The target is the Tol-pal system protein YbgF from a Gemmatimonadota bacterium: MDTSRGGAGVPVGPSGNPAGPGPEQMYDLAYQQYRASRYGTARLGFREFLRLFPTNERAPDALYFIGESLAGENADSAAAVYQQVVKTYPTSPRAPAALYKLGFLAEQRGNKAGARTYYARVIADYPRAPEANLARDKLQRLGR

The starting binder is a nanobody (VHH) of 112 residues: EVQLVESGGGLVQAGGSLRLSCVASGISISNFIMAWYRQPPGNERDWVATISSDGTSYADSVKGRFTVSRDNAKNTLYLQMNSLEPEDTATYYCWDFRDSIWGQGTLVTVSS

Computed backbone of the complex, before any changes:
Amino acid sequence: MDTSRGGAGVPVGPSGNPAGPGPEQMYDLAYQQYRASRYGTARLGFREFLRLFPTNERAPDALYFIGESLAGENADSAAAVYQQVVKTYPTSPRAPAALYKLGFLAEQRGNKAGARTYYARVIADYPRAPEANLARDKLQRLGR
Amino acid sequence: EVQLVESGGGLVQAGGSLRLSCVASGISISNFIMAWYRQPPGNERDWVATISSDGTSYADSVKGRFTVSRDNAKNTLYLQMNSLEPEDTATYYCWDFRDSIWGQGTLVTVSS
């Protein structure tokens, strides 16, 4: 990983302008595509962000939104990305969000047992995260 | 930029009512998962209420007194608080699941 690629003046010789996009600007551009429902473009932007700024504080967010950009298109790929968020960034606020989304995807696919397992993991592994309250509510509604 | 801004807090006598608002900008509240939390002075942030596609849910301490709702046309989440008690004194925050964003909070003080 080359941390010298962050910010203006990166010496690696990519297409970057020294006064051009830093990690925040690149992230914001990809996020704008996600919000506009241009999910393919958003994923390309987030993957480029992760390639250039793999240790940036927004890296967990970028990976999470790649999962979000896949969720309506390819549930198996989205699930794999959410699992990667949890594995790679277990202390990020995105980890409980990704784990909750795994439960939600399982539920939407009719896999109630799998959904209960993921929601229970949110509670067990992230008991103080806001997602734990959502997971408790889901478990109650699914019938424990 | 996505923001949540709470308002409607203030000083109220025990037994009174307040209606809190959380105005969202840069995000649509139609994503269906939002919540209210509160932080009493010197204490941790506590869950109050959730609104989602499954309906609403409430902490036991506020059931029957508080109601969460939303108005999609105004992009606003509400918390109607009735029969207020001094233990309801806290800073109230709204939270959005999708972007994991908190508002800055609005202070409610309930005097005995």

The site is largely helical. At its centre, target P130, E131 and L134 meet binder W95, while binder F97 rests among target A97, Y100, K101, E131 and L134. On one side, the nanobody's CDR2 loop faces the target's charged D137, K138 and R141. On the other, CDR3 reaches target Y31 and R94.

Every structure and binding outcome here is a computational prediction, and none comes from an assay. Residues are numbered sequentially along each chain, without an antibody numbering scheme. Each variant is built from and compared with the incumbent, the best design so far.

## Variant 1: D54->Q

The predicted binding call for D54->Q in CDR2 is a loss. Binder D54 forms a salt bridge with target K138 and a backbone hydrogen bond with target R141. Glutamine, longer and uncharged, only grazes both, which suggests that the negative charge matters beside these basic residues.

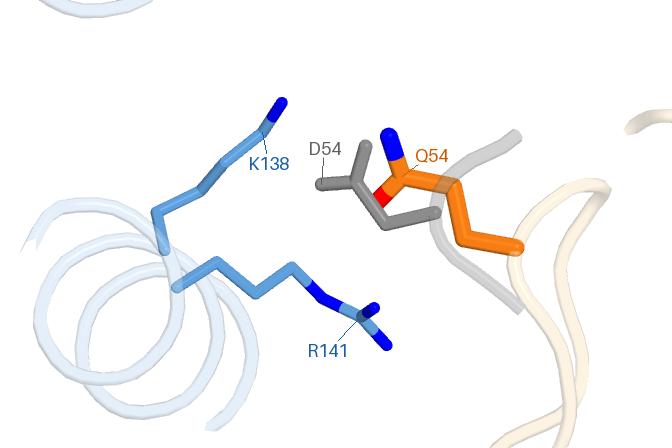
D54->Q beside target K138 and R141, with the old side chain in gray, the new one in orange and target residues in blue. Each close-up shows one of several predicted models, with close polar atoms joined by dashes; the discussion ignores those that don't recur across predictions.

## Variant 2: W95->F

When W95->F is introduced into the incumbent's CDR3, predicted binding declines sharply. Tryptophan lies across target P130, E131 and L134, whereas the phenylalanine variant cannot be placed reliably on the target. The smaller ring may cover too little of this surface.

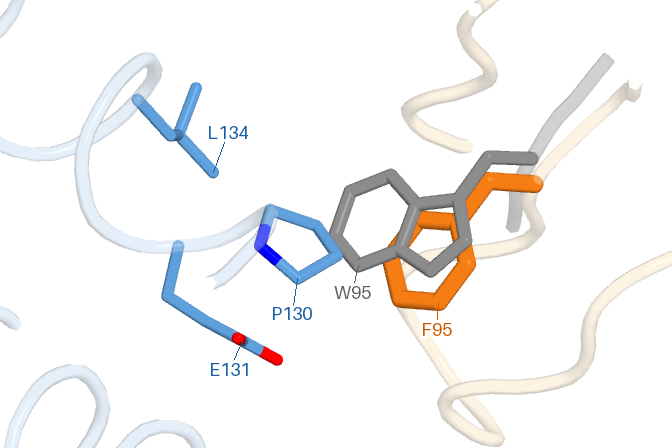
W95->F with target P130, E131 and L134.

## Variant 3: D54->N

It would seem that D54->N leaves predicted affinity much lower. Asparagine keeps the backbone hydrogen bond to target R141 and leans against that residue, but loses the salt bridge to target K138. Since it is nearly the shape of aspartate, charge is the likely missing ingredient. The contacts do not explain why it fares worse than glutamine.

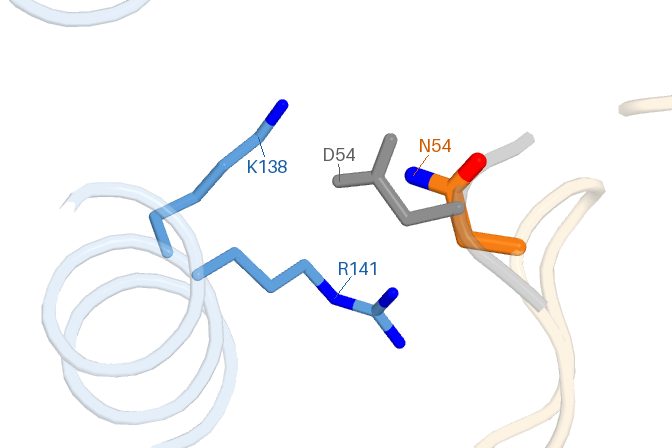
D54->N with target K138 and R141.

## Variant 4: D99->W

Following D99->W in CDR3, the nanobody is predicted to bind more weakly. Aspartate's hydrogen bond to target Y31 gives way to packing against target Y31, Y34 and F65, plus a backbone hydrogen bond to target R94. The added aromatic contact apparently does not make up for removing a small polar partner of the tyrosine.

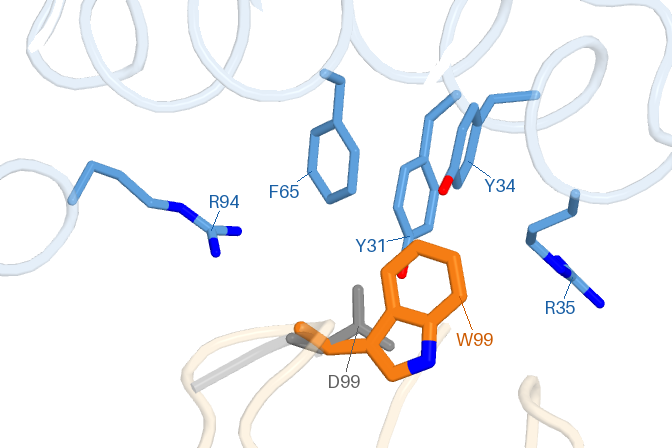
D99->W with target Y31, Y34, R35, F65 and R94.

## Variant 5: I33->L and D99->L

For I33->L in CDR1 together with D99->L in CDR3, the computed call is a large loss. In the incumbent, I33 sits against target L134 and D99 hydrogen-bonds to target Y31, a bond that a leucine side chain cannot make. The variant has no dependable bound model, and the two substitutions cannot be judged separately.

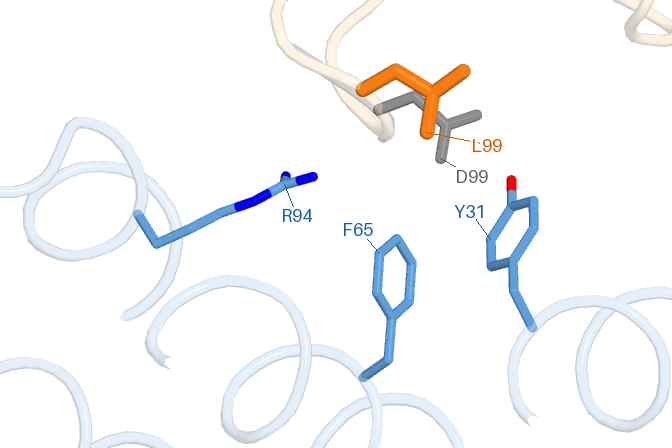
D99->L with target Y31, F65 and R94.

## Variant 6: T56->N and W95->R

When T56->N in CDR2 and W95->R in CDR3 enter the incumbent, modelled binding falls steeply. Binder T56 normally makes a backbone hydrogen bond to target R141, and W95 covers target P130, E131 and L134. The new contacts are too uncertain to read. Losing the broad tryptophan ring is a plausible cause, given W95->F, though T56->N may contribute.

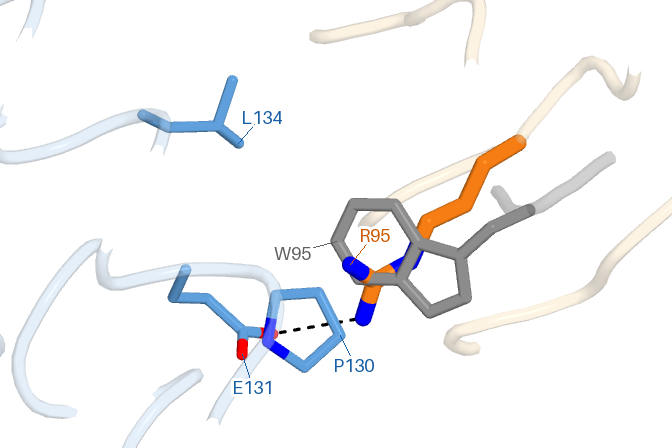
W95->R with target P130, E131 and L134.

## Variant 7: I33->M

I33->M appears to leave computed affinity far lower. Isoleucine rests on target L134, but with methionine no convincing arrangement of the complex emerges. Both side chains are hydrophobic, so the position may depend on isoleucine's compact, branched shape.

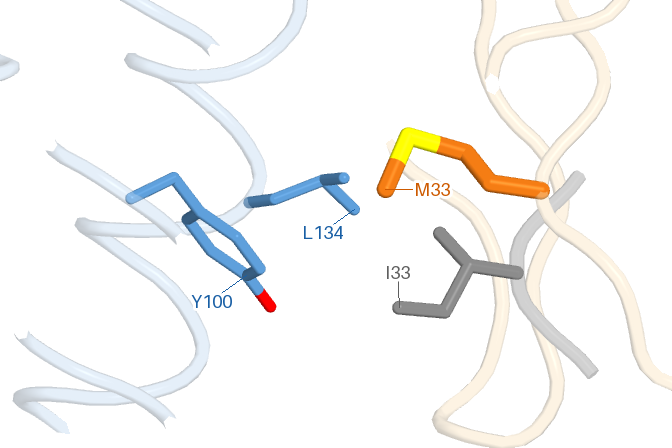
I33->M with target Y100 and L134.

## Variant 8: I27->S and G55->S

Following I27->S in CDR1 and G55->S in CDR2, the binder is expected to bind about as strongly as before. Position 27 only brushes target R35 with either side chain, and glycine's faint contact with target R141 gives way to no lasting contact for serine. Neither position seems to contribute much here, and the starting design remains the incumbent.

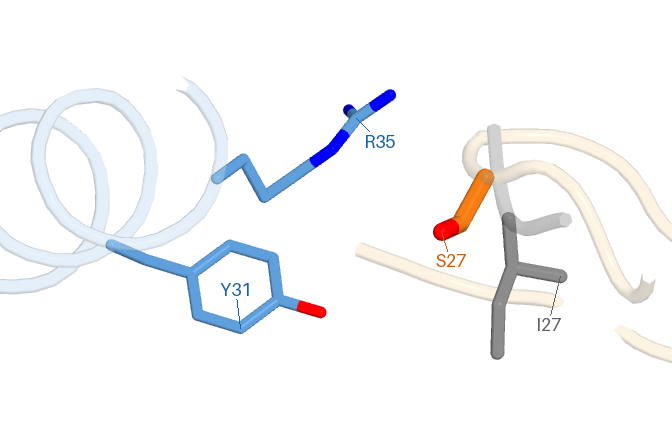
I27->S with target Y31 and R35.

## Variant 9: I33->V and R98->W

The predicted call for I33->V in CDR1 with R98->W in CDR3 is a heavy loss. Valine shortens the side chain that meets target L134, while tryptophan puts a rigid ring where R98 makes a backbone hydrogen bond to target R94. Either could upset the fit, and without a trustworthy model of the complex the cause stays open.

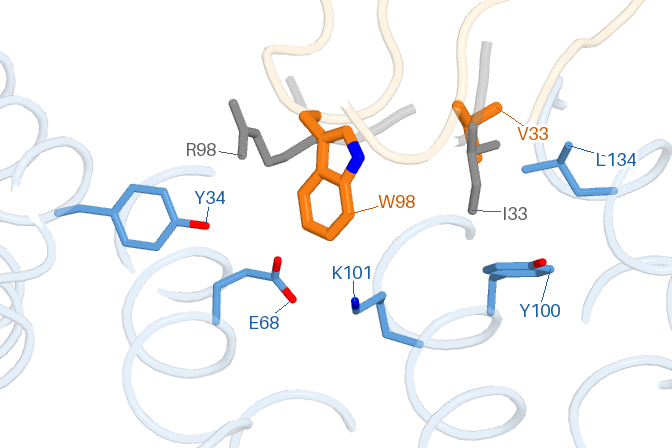
R98->W and I33->V with target Y34, E68, Y100, K101 and L134.

## Variant 10: S57->R

When S57->R is introduced into CDR2, predicted binding improves. Serine hardly reaches target D137 and R141, whereas arginine lies against D137 and forms a salt bridge with it. Its length and positive charge seem to engage an acidic residue that was going almost unused. This variant becomes the incumbent.

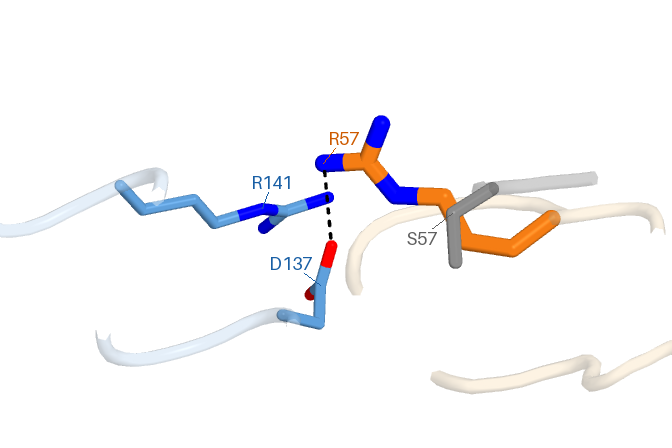
S57->R with target D137 and R141.

## Variant 11: R57->S and R98->H

It would seem that R57->S combined with R98->H leaves predicted affinity higher. Restoring serine gives up the salt bridge to target D137. Binder R98 had leaned on target Y34 and made a backbone hydrogen bond to target R94, while histidine only skims target F65 and R94. Elsewhere, binder D54 switches its salt bridge from target R141 to K138, and binder G26 loses a backbone hydrogen bond to target R35.

This new incumbent differs from the start only by R98->H, so histidine appears responsible, although its contacts do not show why. One possibility is that it removes a positive charge near target R94.

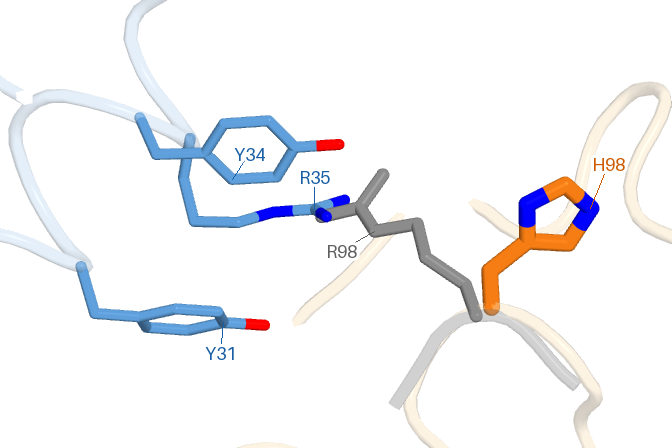
R98->H with target Y31, Y34 and R35.

## Variant 12: D54->S and S100->A

Following D54->S in CDR2 and S100->A in CDR3, modelled binding is much weaker. Serine at 54 loses the salt bridge to target K138 and keeps only glancing contact with target D137 and R141. Alanine at 100 rests against target R94, as serine did. The earlier substitutions at 54 make the lost charge a suspect, but alanine's share is not isolated.

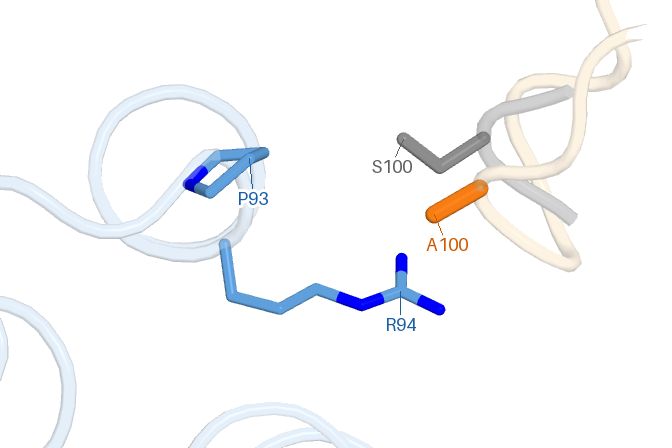
S100->A with target P93 and R94.

## Variant 13: S100->H

The computed binding call for S100->H is a loss. Binder S100 sits against target R94. Histidine keeps that contact, adds packing with target P93, and hydrogen-bonds to the P93 backbone and to target E131. These richer contacts do not account for the decline, a reminder that extra hydrogen bonds need not make a better design.

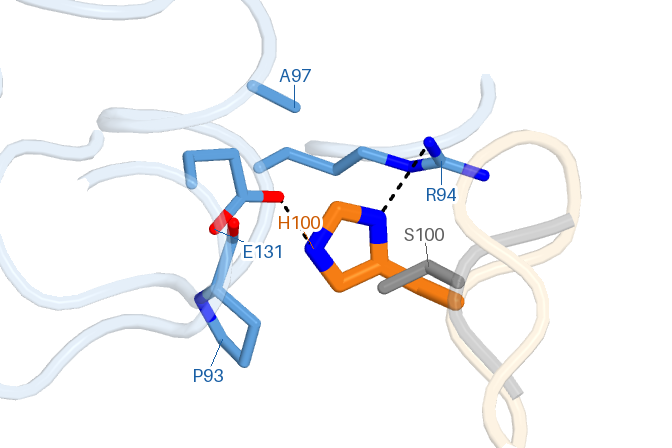
S100->H with target P93, R94, A97 and E131.

## Variant 14: S100->V

With S100->V in the incumbent, predicted binding drops sharply. Valine still meets target R94, while binder T50 gains contact with target L134 and binder S57 gains a hydrogen bond to target D137. Again the contacts offer no clear cause. Taken with the histidine and alanine variants, the result suggests that position 100 prefers a side chain both small and polar.

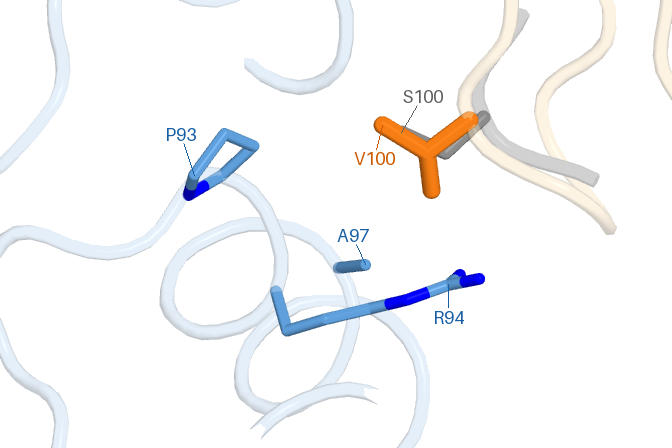
S100->V with target P93, R94 and A97.

## Variant 15: S57->R

S57->R, now made alongside H98, appears to leave computed affinity higher. Arginine again turns a marginal contact with target D137 into close packing and a salt bridge, and binder D54 moves its salt bridge from target K138 to R141. The new arginine also comes near the like charge of R141, but the favorable pairings seem to outweigh any repulsion. The incumbent now carries both R57 and H98.

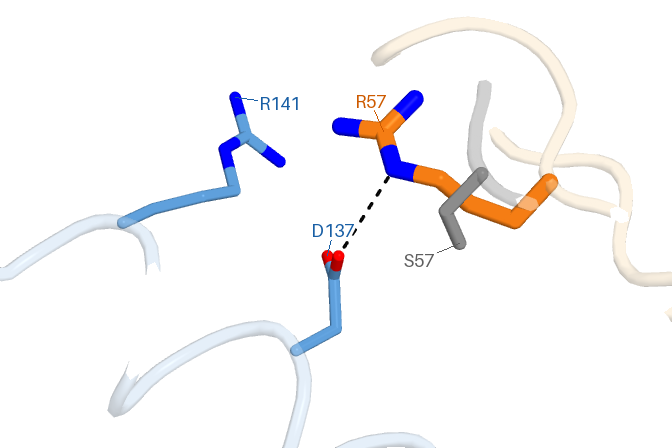
S57->R with target D137 and R141.

## Variant 16: H98->Q

Following H98->Q, the nanobody is expected to bind more weakly. Glutamine retains the backbone hydrogen bond that H98 makes to target R94 in this incumbent, and adds contact with target F65, so no lost bond at 98 explains the result. Binder S100, however, no longer rests on R94. Histidine may help position the loop in a way that simply being uncharged does not.

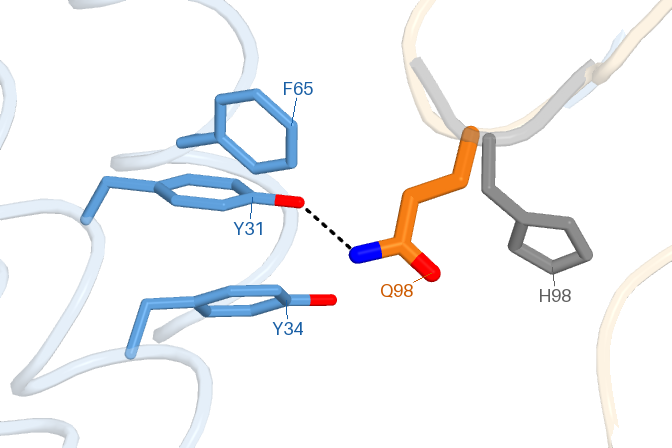
H98->Q with target Y31, Y34 and F65.

## Variant 17: W95->I and H98->W

For W95->I and H98->W together in CDR3, the predicted call is a large loss. The pair removes the ring covering target P130, E131 and L134 and enlarges the residue that hydrogen-bonds to target R94. No reliable binding geometry results. This fits the other replacements of W95, though tryptophan at 98 could also do harm.

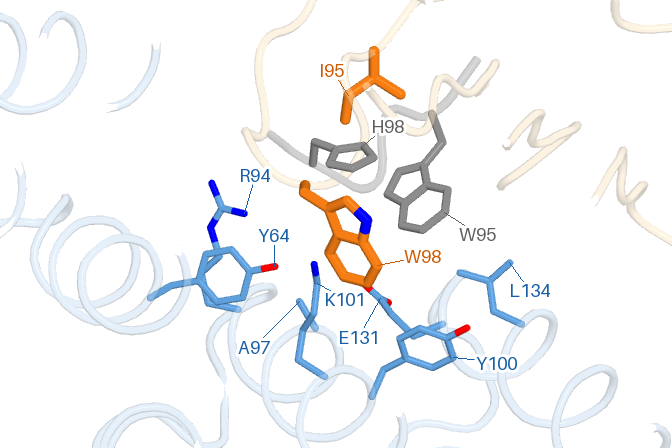
H98->W and W95->I with target Y64, R94, A97, Y100, K101, E131 and L134.

## Variant 18: T50->M

When T50->M is introduced into CDR2, modelled binding declines steeply. Threonine is only just in reach of target L134, and the methionine variant cannot be positioned with any certainty. There may be too little room for a longer side chain, since binder I33, W95 and F97 already gather around that leucine.

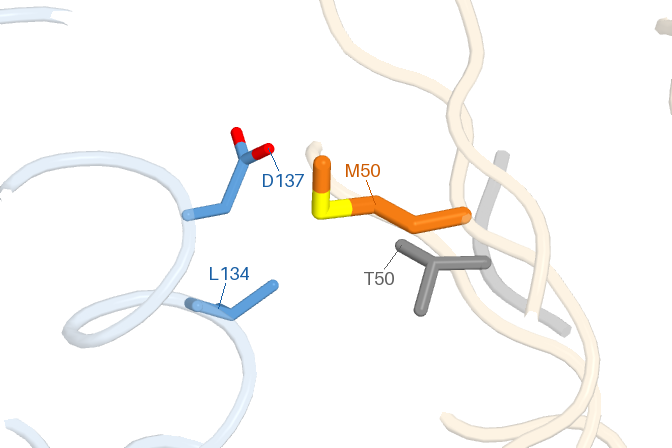
T50->M with target L134 and D137.

## The final design

The best design overall is variant 15, which carries S57->R and R98->H: EVQLVESGGGLVQAGGSLRLSCVASGISISNFIMAWYRQPPGNERDWVATISSDGTRYADSVKGRFTVSRDNAKNTLYLQMNSLEPEDTATYYCWDFHDSIWGQGTLVTVSS

It is predicted to bind far better than the starting nanobody, and its interface is modelled with confidence.

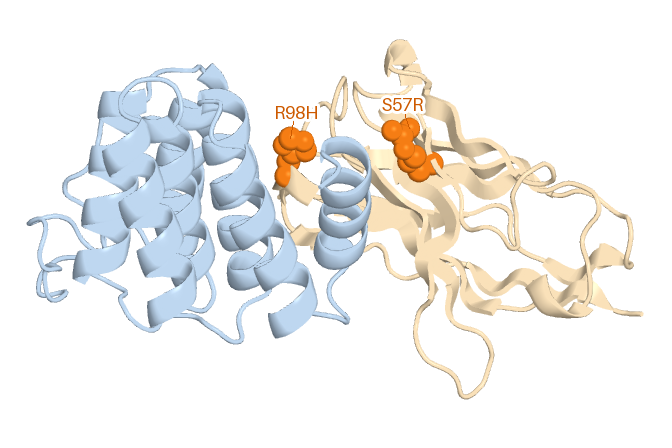
The whole final complex, with the target in pale blue, the binder in pale orange and the side chains changed by S57->R and R98->H as orange spheres.

## What this target wants from a binder

The predictions favor a closely fitted hydrophobic centre. Binder W95 covers target P130, E131 and L134, binder I33 meets L134, and binder F97 extends the contact to target A97, Y100 and K101. Every variant that replaces W95 or I33 fares much worse, even with conservative substitutions, so a broad aromatic ring at 95 and isoleucine's shape at 33 look worth keeping. In the nanobody framework, Y37, W47 and W102 lie along target P130 and N133, and E44 forms a salt bridge with target R128. These residues and F97 are never varied, so their value is inferred from contacts alone.

On the charged flank, the predictions favor complementary charges: an acid at binder position 54 for target K138 or R141, and a long basic side chain at 57 for target D137. In CDR3 they favor histidine at 98 and a small polar serine at 100, both beside target R94, with aspartate at 99 to hydrogen-bond to target Y31.

The changes they disfavor are neutralizing binder D54, reshaping W95 or I33, lengthening T50 to methionine, and putting bulky or hydrophobic side chains at 99 or 100, even where these appear to add contact with the target.